Interviewer: What surface does the binder cover?

Designer: A patch made mostly of loops, with some helix, on a 4Fe-4S ferredoxin-type domain-containing protein. It mixes hydrophobic side chains, exposed backbone and charged groups.

Interviewer: The target sequence is: MRVDGTFIGVQVDDAAAQDGAIAAKLTEVCPVDIFADAGGTVQVVEGNVDECVLCRLCMDATPAGTVTILKLYDDEATLA

The starting binder is this nanobody: QVQLVESGGGLVQAGGSLRLSCAASGFTSIIHNMAWYRQAPGKEREWVAAILVSRGRPRYADSVKGRFTISRDNAKNTVYLQMNSLKPEDTAVYYCNVNAGYDRLHPEYYWGQGTQVTVSA

The two are predicted to dock like this:
Amino acid sequence: MRVDGTFIGVQVDDAAAQDGAIAAKLTEVCPVDIFADAGGTVQVVEGNVDECVLCRLCMDATPAGTVTILKLYDDEATLA
Amino acid sequence: QVQLVESGGGLVQAGGSLRLSCAASGFTSIIHNMAWYRQAPGKEREWVAAILVSRGRPRYADSVKGRFTISRDNAKNTVYLQMNSLKPEDTAVYYCNVNAGYDRLHPEYYWGQGTQVTVSA
């Protein structure tokens, strides 16, 4: 799944988005509430996406490839 | 120059407590987030706790929730990790991490050199 703001794109692996453990973890870890747990699935809250501070917590707290953060202002370069 | 200095590591028996400190100095930009990570021998570095500087909002990994408390001294750019009820599996090098920048869209990431925590059975 992918949800874009003006400056930031958020991509979550489709299989991981259906994992209730991933949904709970992403909801806890994001300090600006980009993620929510929608009945055991990942919801990306579109209105919060551009509040991202590029802290890497969502990427670091989940398995590699679960979350990709895209810098839309930089030709969609991924946050490394 | 930017420096992150961890302290407070050591050897402790299971059930004991330690308090880690990370002092951040030399930043000319805004610190956005401060975090603790750890790496045990033979394992990948893992996130432990974080605090959003603008709101003082703490977050914890499930493995430490209820046992560890992150806090920040707003006046000193220092973050603390109070570690209670320590277990042998908490044995690791603990690293301080900071993301900072002149704006939130262009952060740089800084790491301390780490402090050893060893929890004996």

How should I read the results?

Designer: All structures and outcomes are computed, not measured, and each effect reflects how a model rates the predicted interface. Each variant is compared with the incumbent, the best design so far. Nanobody numbering is simply sequential.

Interviewer: What comes of Asn99→Trp with Tyr109→Met, both in CDR3?

Designer: The pair is expected to hurt badly. Asn99 hydrogen-bonds to the backbone of target Val53, while Tyr109 bonds to that of Leu54 and rests against Arg56. The variant cannot be placed reliably, so its contacts are unknown and neither swap can be singled out.

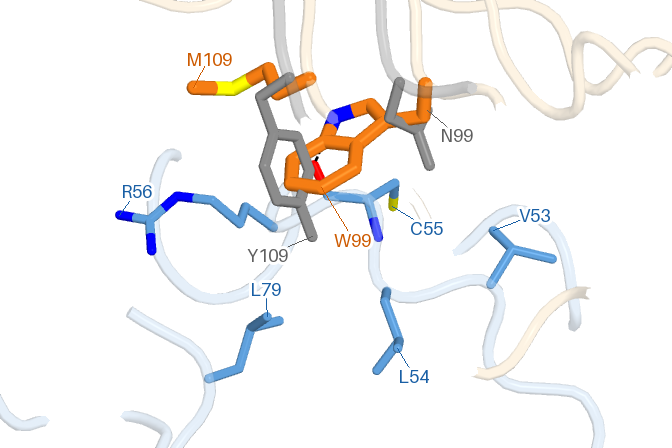
Asn99→Trp and Tyr109→Met near target Val53, Leu54 and Arg56, with old side chains gray, new ones orange and target residues blue. Only one of the repeated predictions is pictured each time, with dashes for its possible hydrogen bonds; the text follows the consensus of the predictions, so the two can differ.

Interviewer: And Leu105→Val with Pro107→Gln, in the same loop?

Designer: This variant underperforms in silico. Leu105 lies against target Phe7, Ile8 and Tyr73, and Pro107 against Leu54. Shortening one and freeing the other's backbone could disturb that fit, but again no dependable pose emerges.

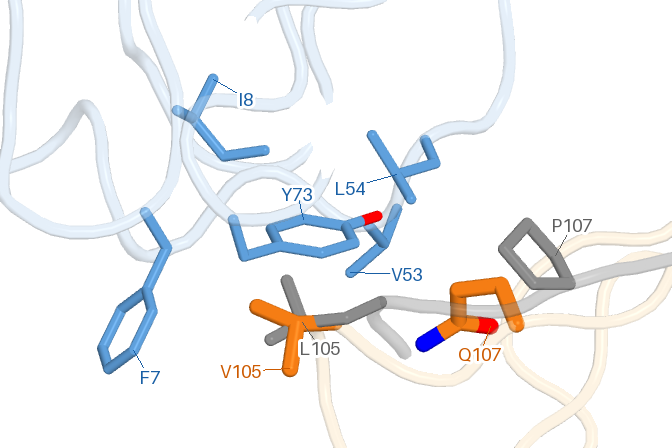
Leu105→Val and Pro107→Gln near target Phe7, Leu54 and Tyr73.

Interviewer: What about Asn33→Leu in CDR1?

Designer: It is predicted to boost binding and becomes the incumbent. Both side chains touch target Cys55, but leucine probably suits that nonpolar neighbour better than an amide does. The binder's Arg59 also picks up contact with target Pro31.

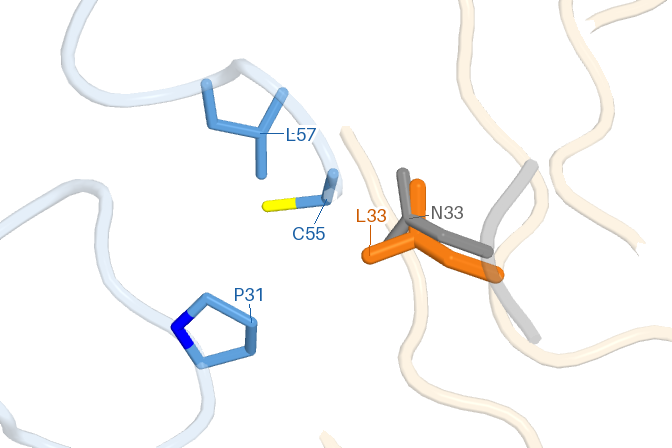
Asn33→Leu beside target Pro31, Cys55 and Leu57.

Interviewer: How does Arg57→Val in CDR2 fare with Arg104→Ile in CDR3?

Designer: The modelled interaction gets stronger, and both carry forward. Arg57 gives up a hydrogen bond to target Pro31's backbone and a salt bridge to Asp33, leaving valine just grazing Pro31. Ile104 loses the bond to Asp50's backbone but still covers Val53. Binder Arg59 gains contact with Cys30, while Leu105 leaves Ile8. Compact hydrophobic residues may fit better here, though the credit cannot be divided.

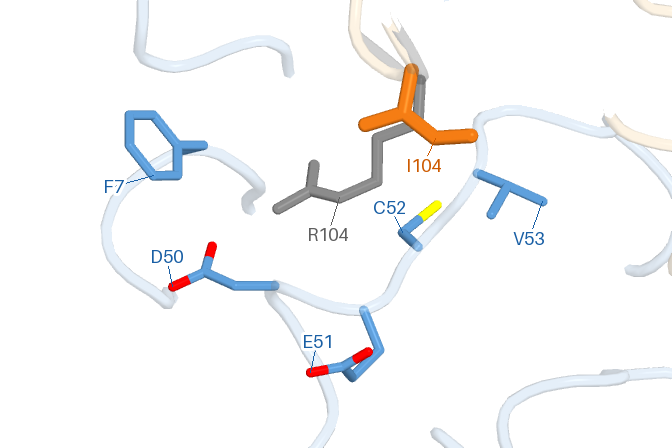
Arg104→Ile near target Asp50, Glu51 and Val53.

Interviewer: Take Leu33→Tyr with Ile104→His.

Designer: Together they are predicted to diminish binding. Tyr33 adds contact with target Leu57, and His104 bonds to the backbones of Asp50 and Cys52. However, framework Tyr37 loses target Asp60, and binder Leu52 loses Pro31. The new rings may shift the binder on the surface.

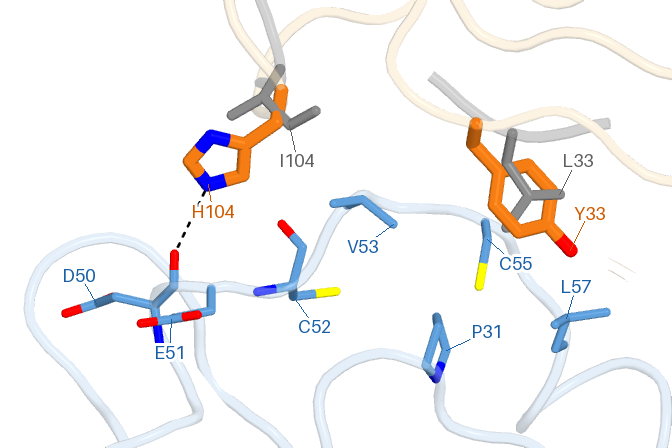
Leu33→Tyr and Ile104→His near target Asp50, Cys52, Cys55 and Leu57.

Interviewer: What does Arg59→Pro do in CDR2?

Designer: It is expected to hurt. In the incumbent, Arg59 runs along target Val29, Cys30 and Pro31, bonds to Cys30's backbone and forms a salt bridge with Asp33. Proline retains only Val29, presumably for lack of reach and charge.

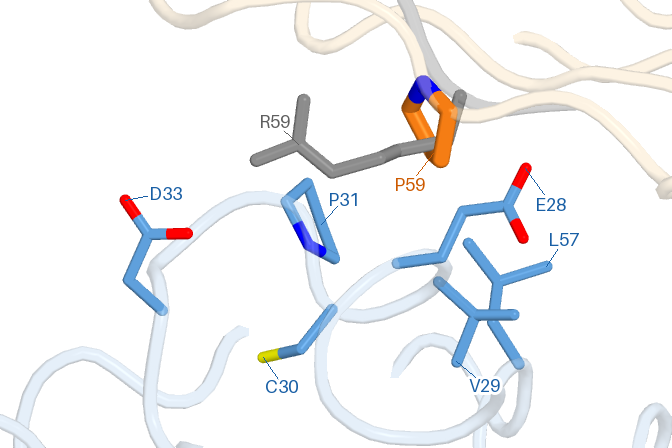
Arg59→Pro beside target Val29, Cys30, Pro31 and Asp33.

Interviewer: And Leu105→Gly?

Designer: The modelled interaction weakens. The backbone hydrogen bond to target Tyr73 survives, but the packing against Phe7 and Tyr73 goes with the side chain. That bond alone seems insufficient.

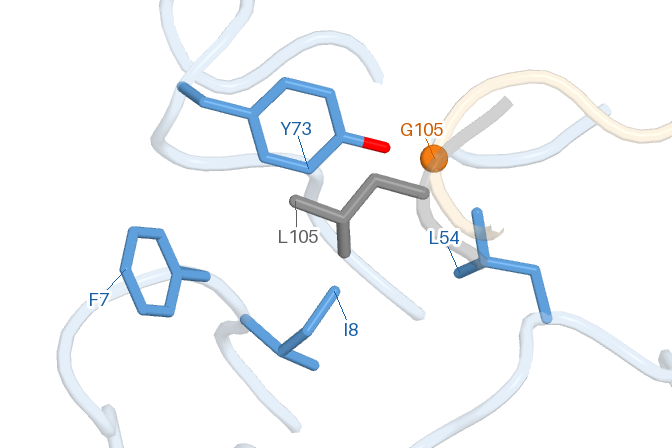
Leu105→Gly near target Phe7 and Tyr73.

Interviewer: What about Leu105→Phe?

Designer: Phenylalanine underperforms in silico. It preserves leucine's contacts with target Phe7 and Tyr73, but binder Ile104 comes off Val53 and His106 off Tyr73. Although Asn99 gains a bond to Val53's backbone, the larger ring appears to displace its neighbours.

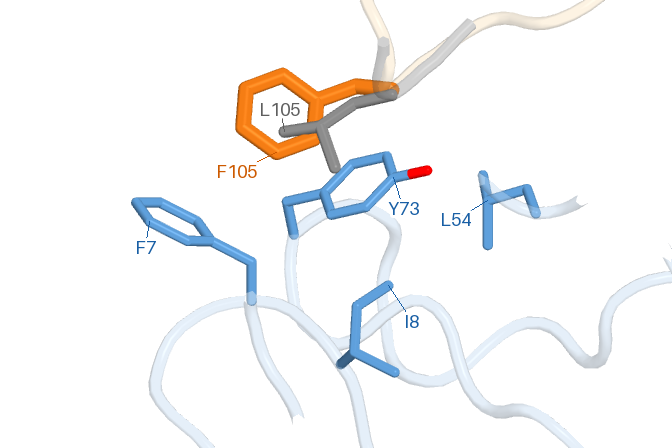
Leu105→Phe near target Phe7 and Tyr73.

Interviewer: Where does Pro107→Asp with Tyr109→Val land?

Designer: It underperforms by a wide margin in silico. Asp107 stays on target Leu54 and adds a salt bridge to Arg56, but Val109 loses the bond to Leu54 and hardly reaches Arg56. Binder Arg59, Ile104 and His106 also shed contacts. The new charge pair apparently cannot compensate.

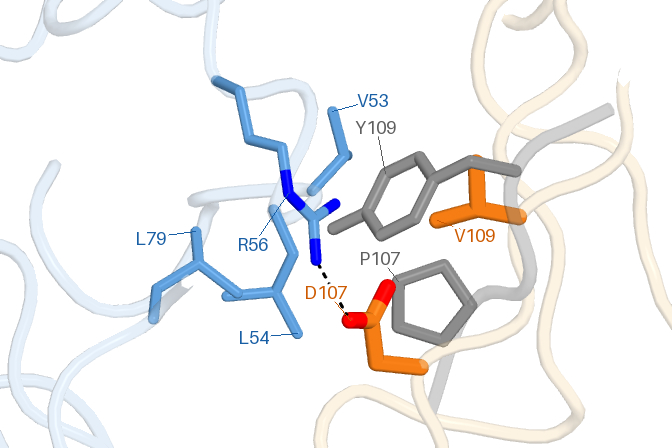
Pro107→Asp and Tyr109→Val near target Leu54 and Arg56.

Interviewer: Consider Val57→Arg with Ile104→His.

Designer: Predicted binding diminishes. Arg57 recovers its salt bridge with target Asp33, and His104 bonds to Asp50's backbone while staying on Val53. The added polar contacts leave the decline unexplained. Histidine at 104 has now featured in two weaker variants, but never alone.

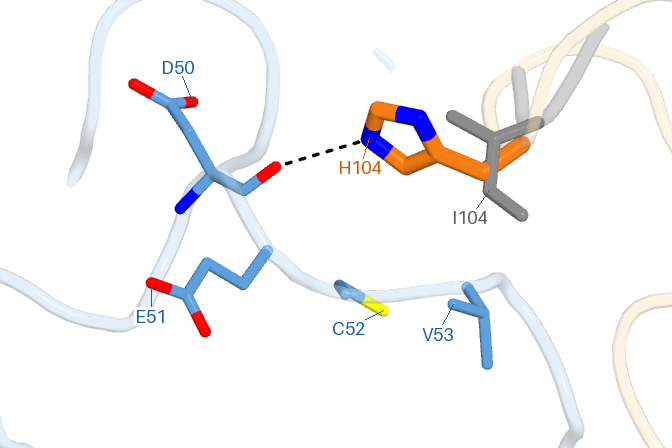
Ile104→His near target Asp50 and Val53.

Interviewer: And Pro107→Asn by itself?

Designer: The modelled interaction gets much weaker. Asparagine keeps proline's contact with target Leu54 and even bonds to Val53's backbone, so lost contacts are no explanation. My inference is that proline's ring holds CDR3 in a useful shape.

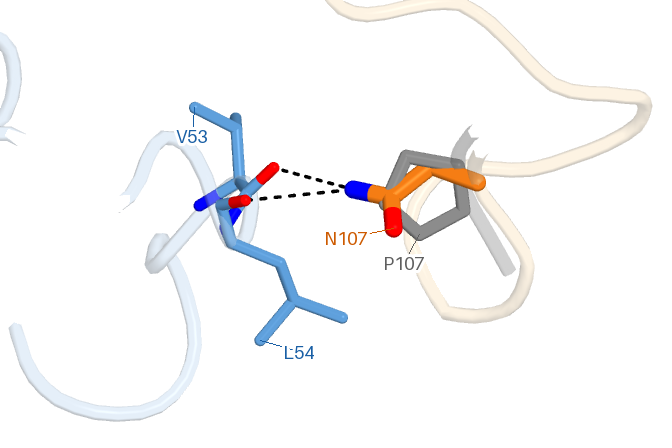
Pro107→Asn beside target Val53 and Leu54.

Interviewer: What happens with Ile104→Val?

Designer: Predicted binding is essentially unchanged, so isoleucine stays. Both branched hydrophobic side chains sit on target Val53, and the extra carbon seems dispensable.

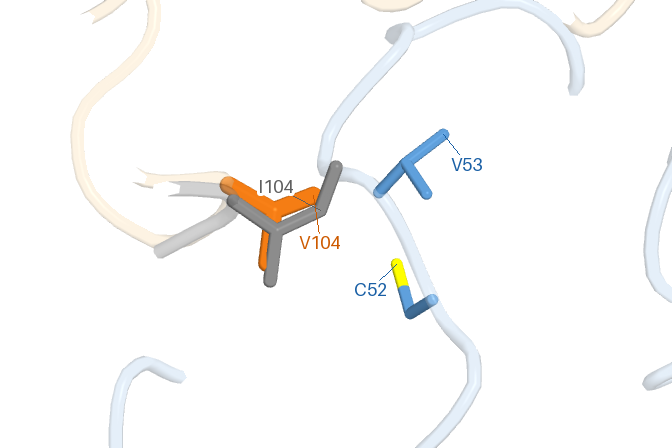
Ile104→Val beside target Cys52 and Val53.

Interviewer: And Arg59→Lys?

Designer: It performs about equally in silico, and the incumbent keeps arginine. Lysine drops target Val29 and Cys30 but holds Pro31 and the Asp33 salt bridge, while binder Arg55 gains Val32. Given the proline result, a long, positive side chain looks like the important feature.

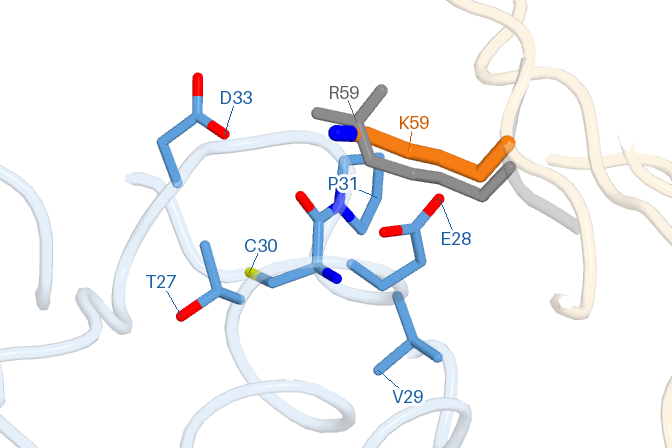
Arg59→Lys near target Val29, Cys30, Pro31 and Asp33.

Interviewer: What of Pro58→Glu in CDR2?

Designer: It outperforms in silico and joins the incumbent. Neither residue touches the target consistently, so contacts don't account for this. Removing proline might let the backbone between binder Val57 and Arg59 settle, but that is conjecture.

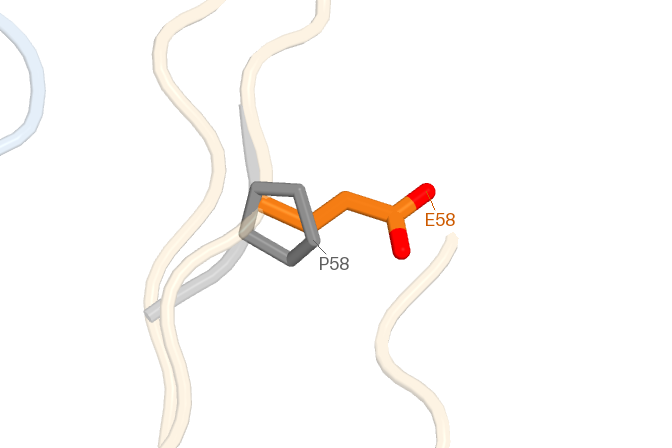
Pro58→Glu, with no target residue close enough to draw.

Interviewer: How about Tyr109→Phe?

Designer: That swap is expected to hurt. Phenylalanine touches more of the target, namely Leu54, Cys55, Arg56 and Leu79, but lacks the hydroxyl that bonds to Leu54's backbone. Binder Asn99 now bonds there and to Val53, yet apparently cannot replace the tyrosine's anchor.

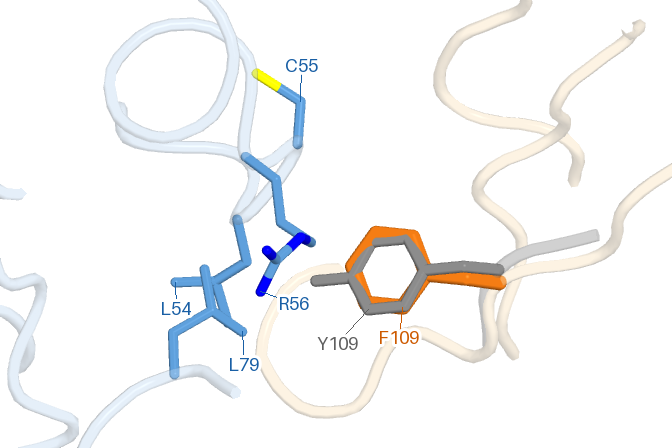
Tyr109→Phe among target Leu54, Cys55, Arg56 and Leu79.

Interviewer: And Pro107→Leu?

Designer: It is predicted to diminish binding sharply. Leucine covers target Val53 as well as Leu54, but binder His106 leaves Tyr73 and Tyr37 loses its packing against Asp60. With polar and hydrophobic replacements both faring poorly, proline's backbone constraint is the likelier requirement.

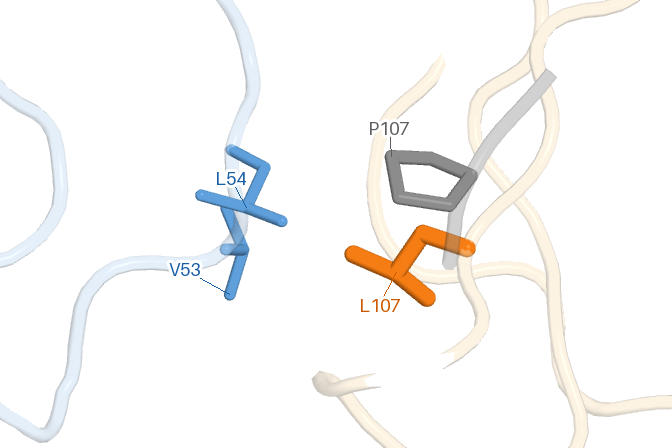
Pro107→Leu beside target Val53 and Leu54.

Interviewer: What does Arg55→Lys do in CDR2?

Designer: The modelled interaction hardly changes, and arginine remains. Its salt bridge with target Glu51 fades to a glancing contact with lysine, suggesting that this pairing contributes little.

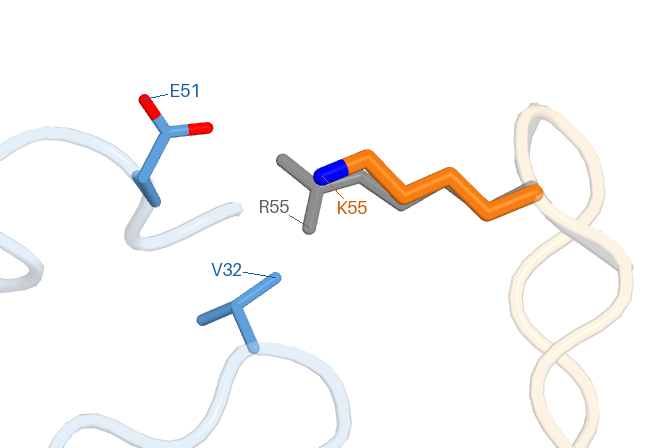
Arg55→Lys near target Val32 and Glu51.

Interviewer: And Tyr109→Val alone?

Designer: It is expected to hurt greatly. Valine makes no lasting target contact, losing both the Leu54 hydrogen bond and the packing on Arg56. Phenylalanine costs less, so ring and hydroxyl probably both matter. This swap could by itself explain the earlier drop alongside Asp107.

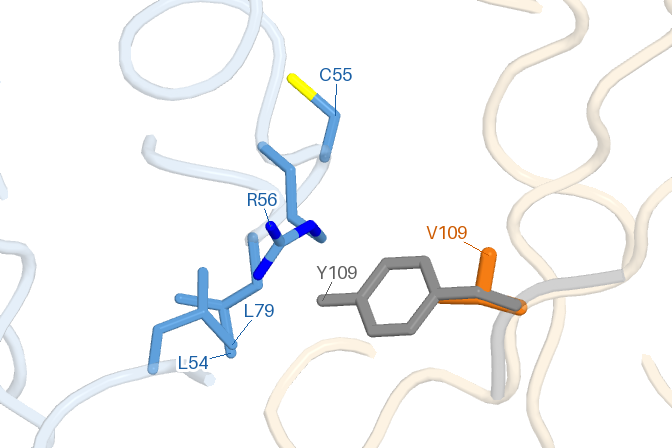
Tyr109→Val near target Leu54 and Arg56.

Interviewer: Which design is best overall?

Designer: The one carrying Asn33→Leu, Arg57→Val, Pro58→Glu and Arg104→Ile. It far outperforms the start in silico, although confidence in its predicted interface is only moderate.

Its sequence is: QVQLVESGGGLVQAGGSLRLSCAASGFTSIIHLMAWYRQAPGKEREWVAAILVSRGVERYADSVKGRFTISRDNAKNTVYLQMNSLKPEDTAVYYCNVNAGYDILHPEYYWGQGTQVTVSA

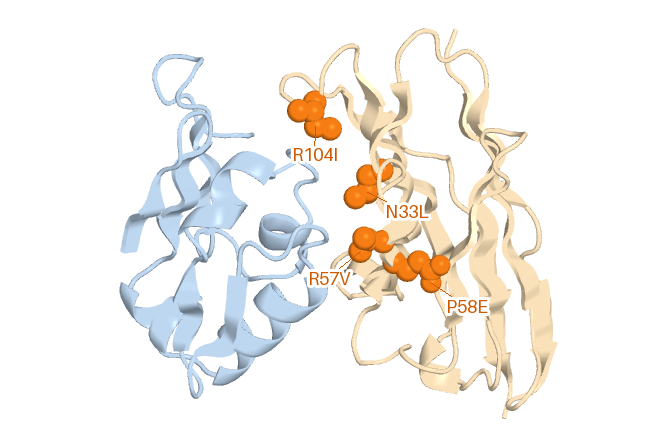
The final complex, with the target pale blue, the binder pale orange and side chains that differ from the start as orange spheres.

Interviewer: So what does this target want from a binder?

Designer: In CDR3, the predictions favor tyrosine at 109 for target Leu54's backbone and Arg56, proline at 107 against Leu54, leucine at 105 against Phe7 and Tyr73, and isoleucine or valine at 104 on Val53.

Elsewhere they favor leucine at binder position 33 over Cys55, and arginine or lysine at 59 reaching target Asp33. Glutamate beats proline at 58 for unclear reasons, and valine at 57 has support only in combination. Framework Tyr37 and Trp47, never varied, meet target Asp60 and the Val29 and Leu57 surface respectively.

The predictions argue against replacing Pro107, stripping the hydroxyl or ring from Tyr109, shrinking or enlarging Leu105, and putting proline at 59. They also discourage chasing extra hydrogen bonds or salt bridges, since several variants gain them and still model as weaker binders.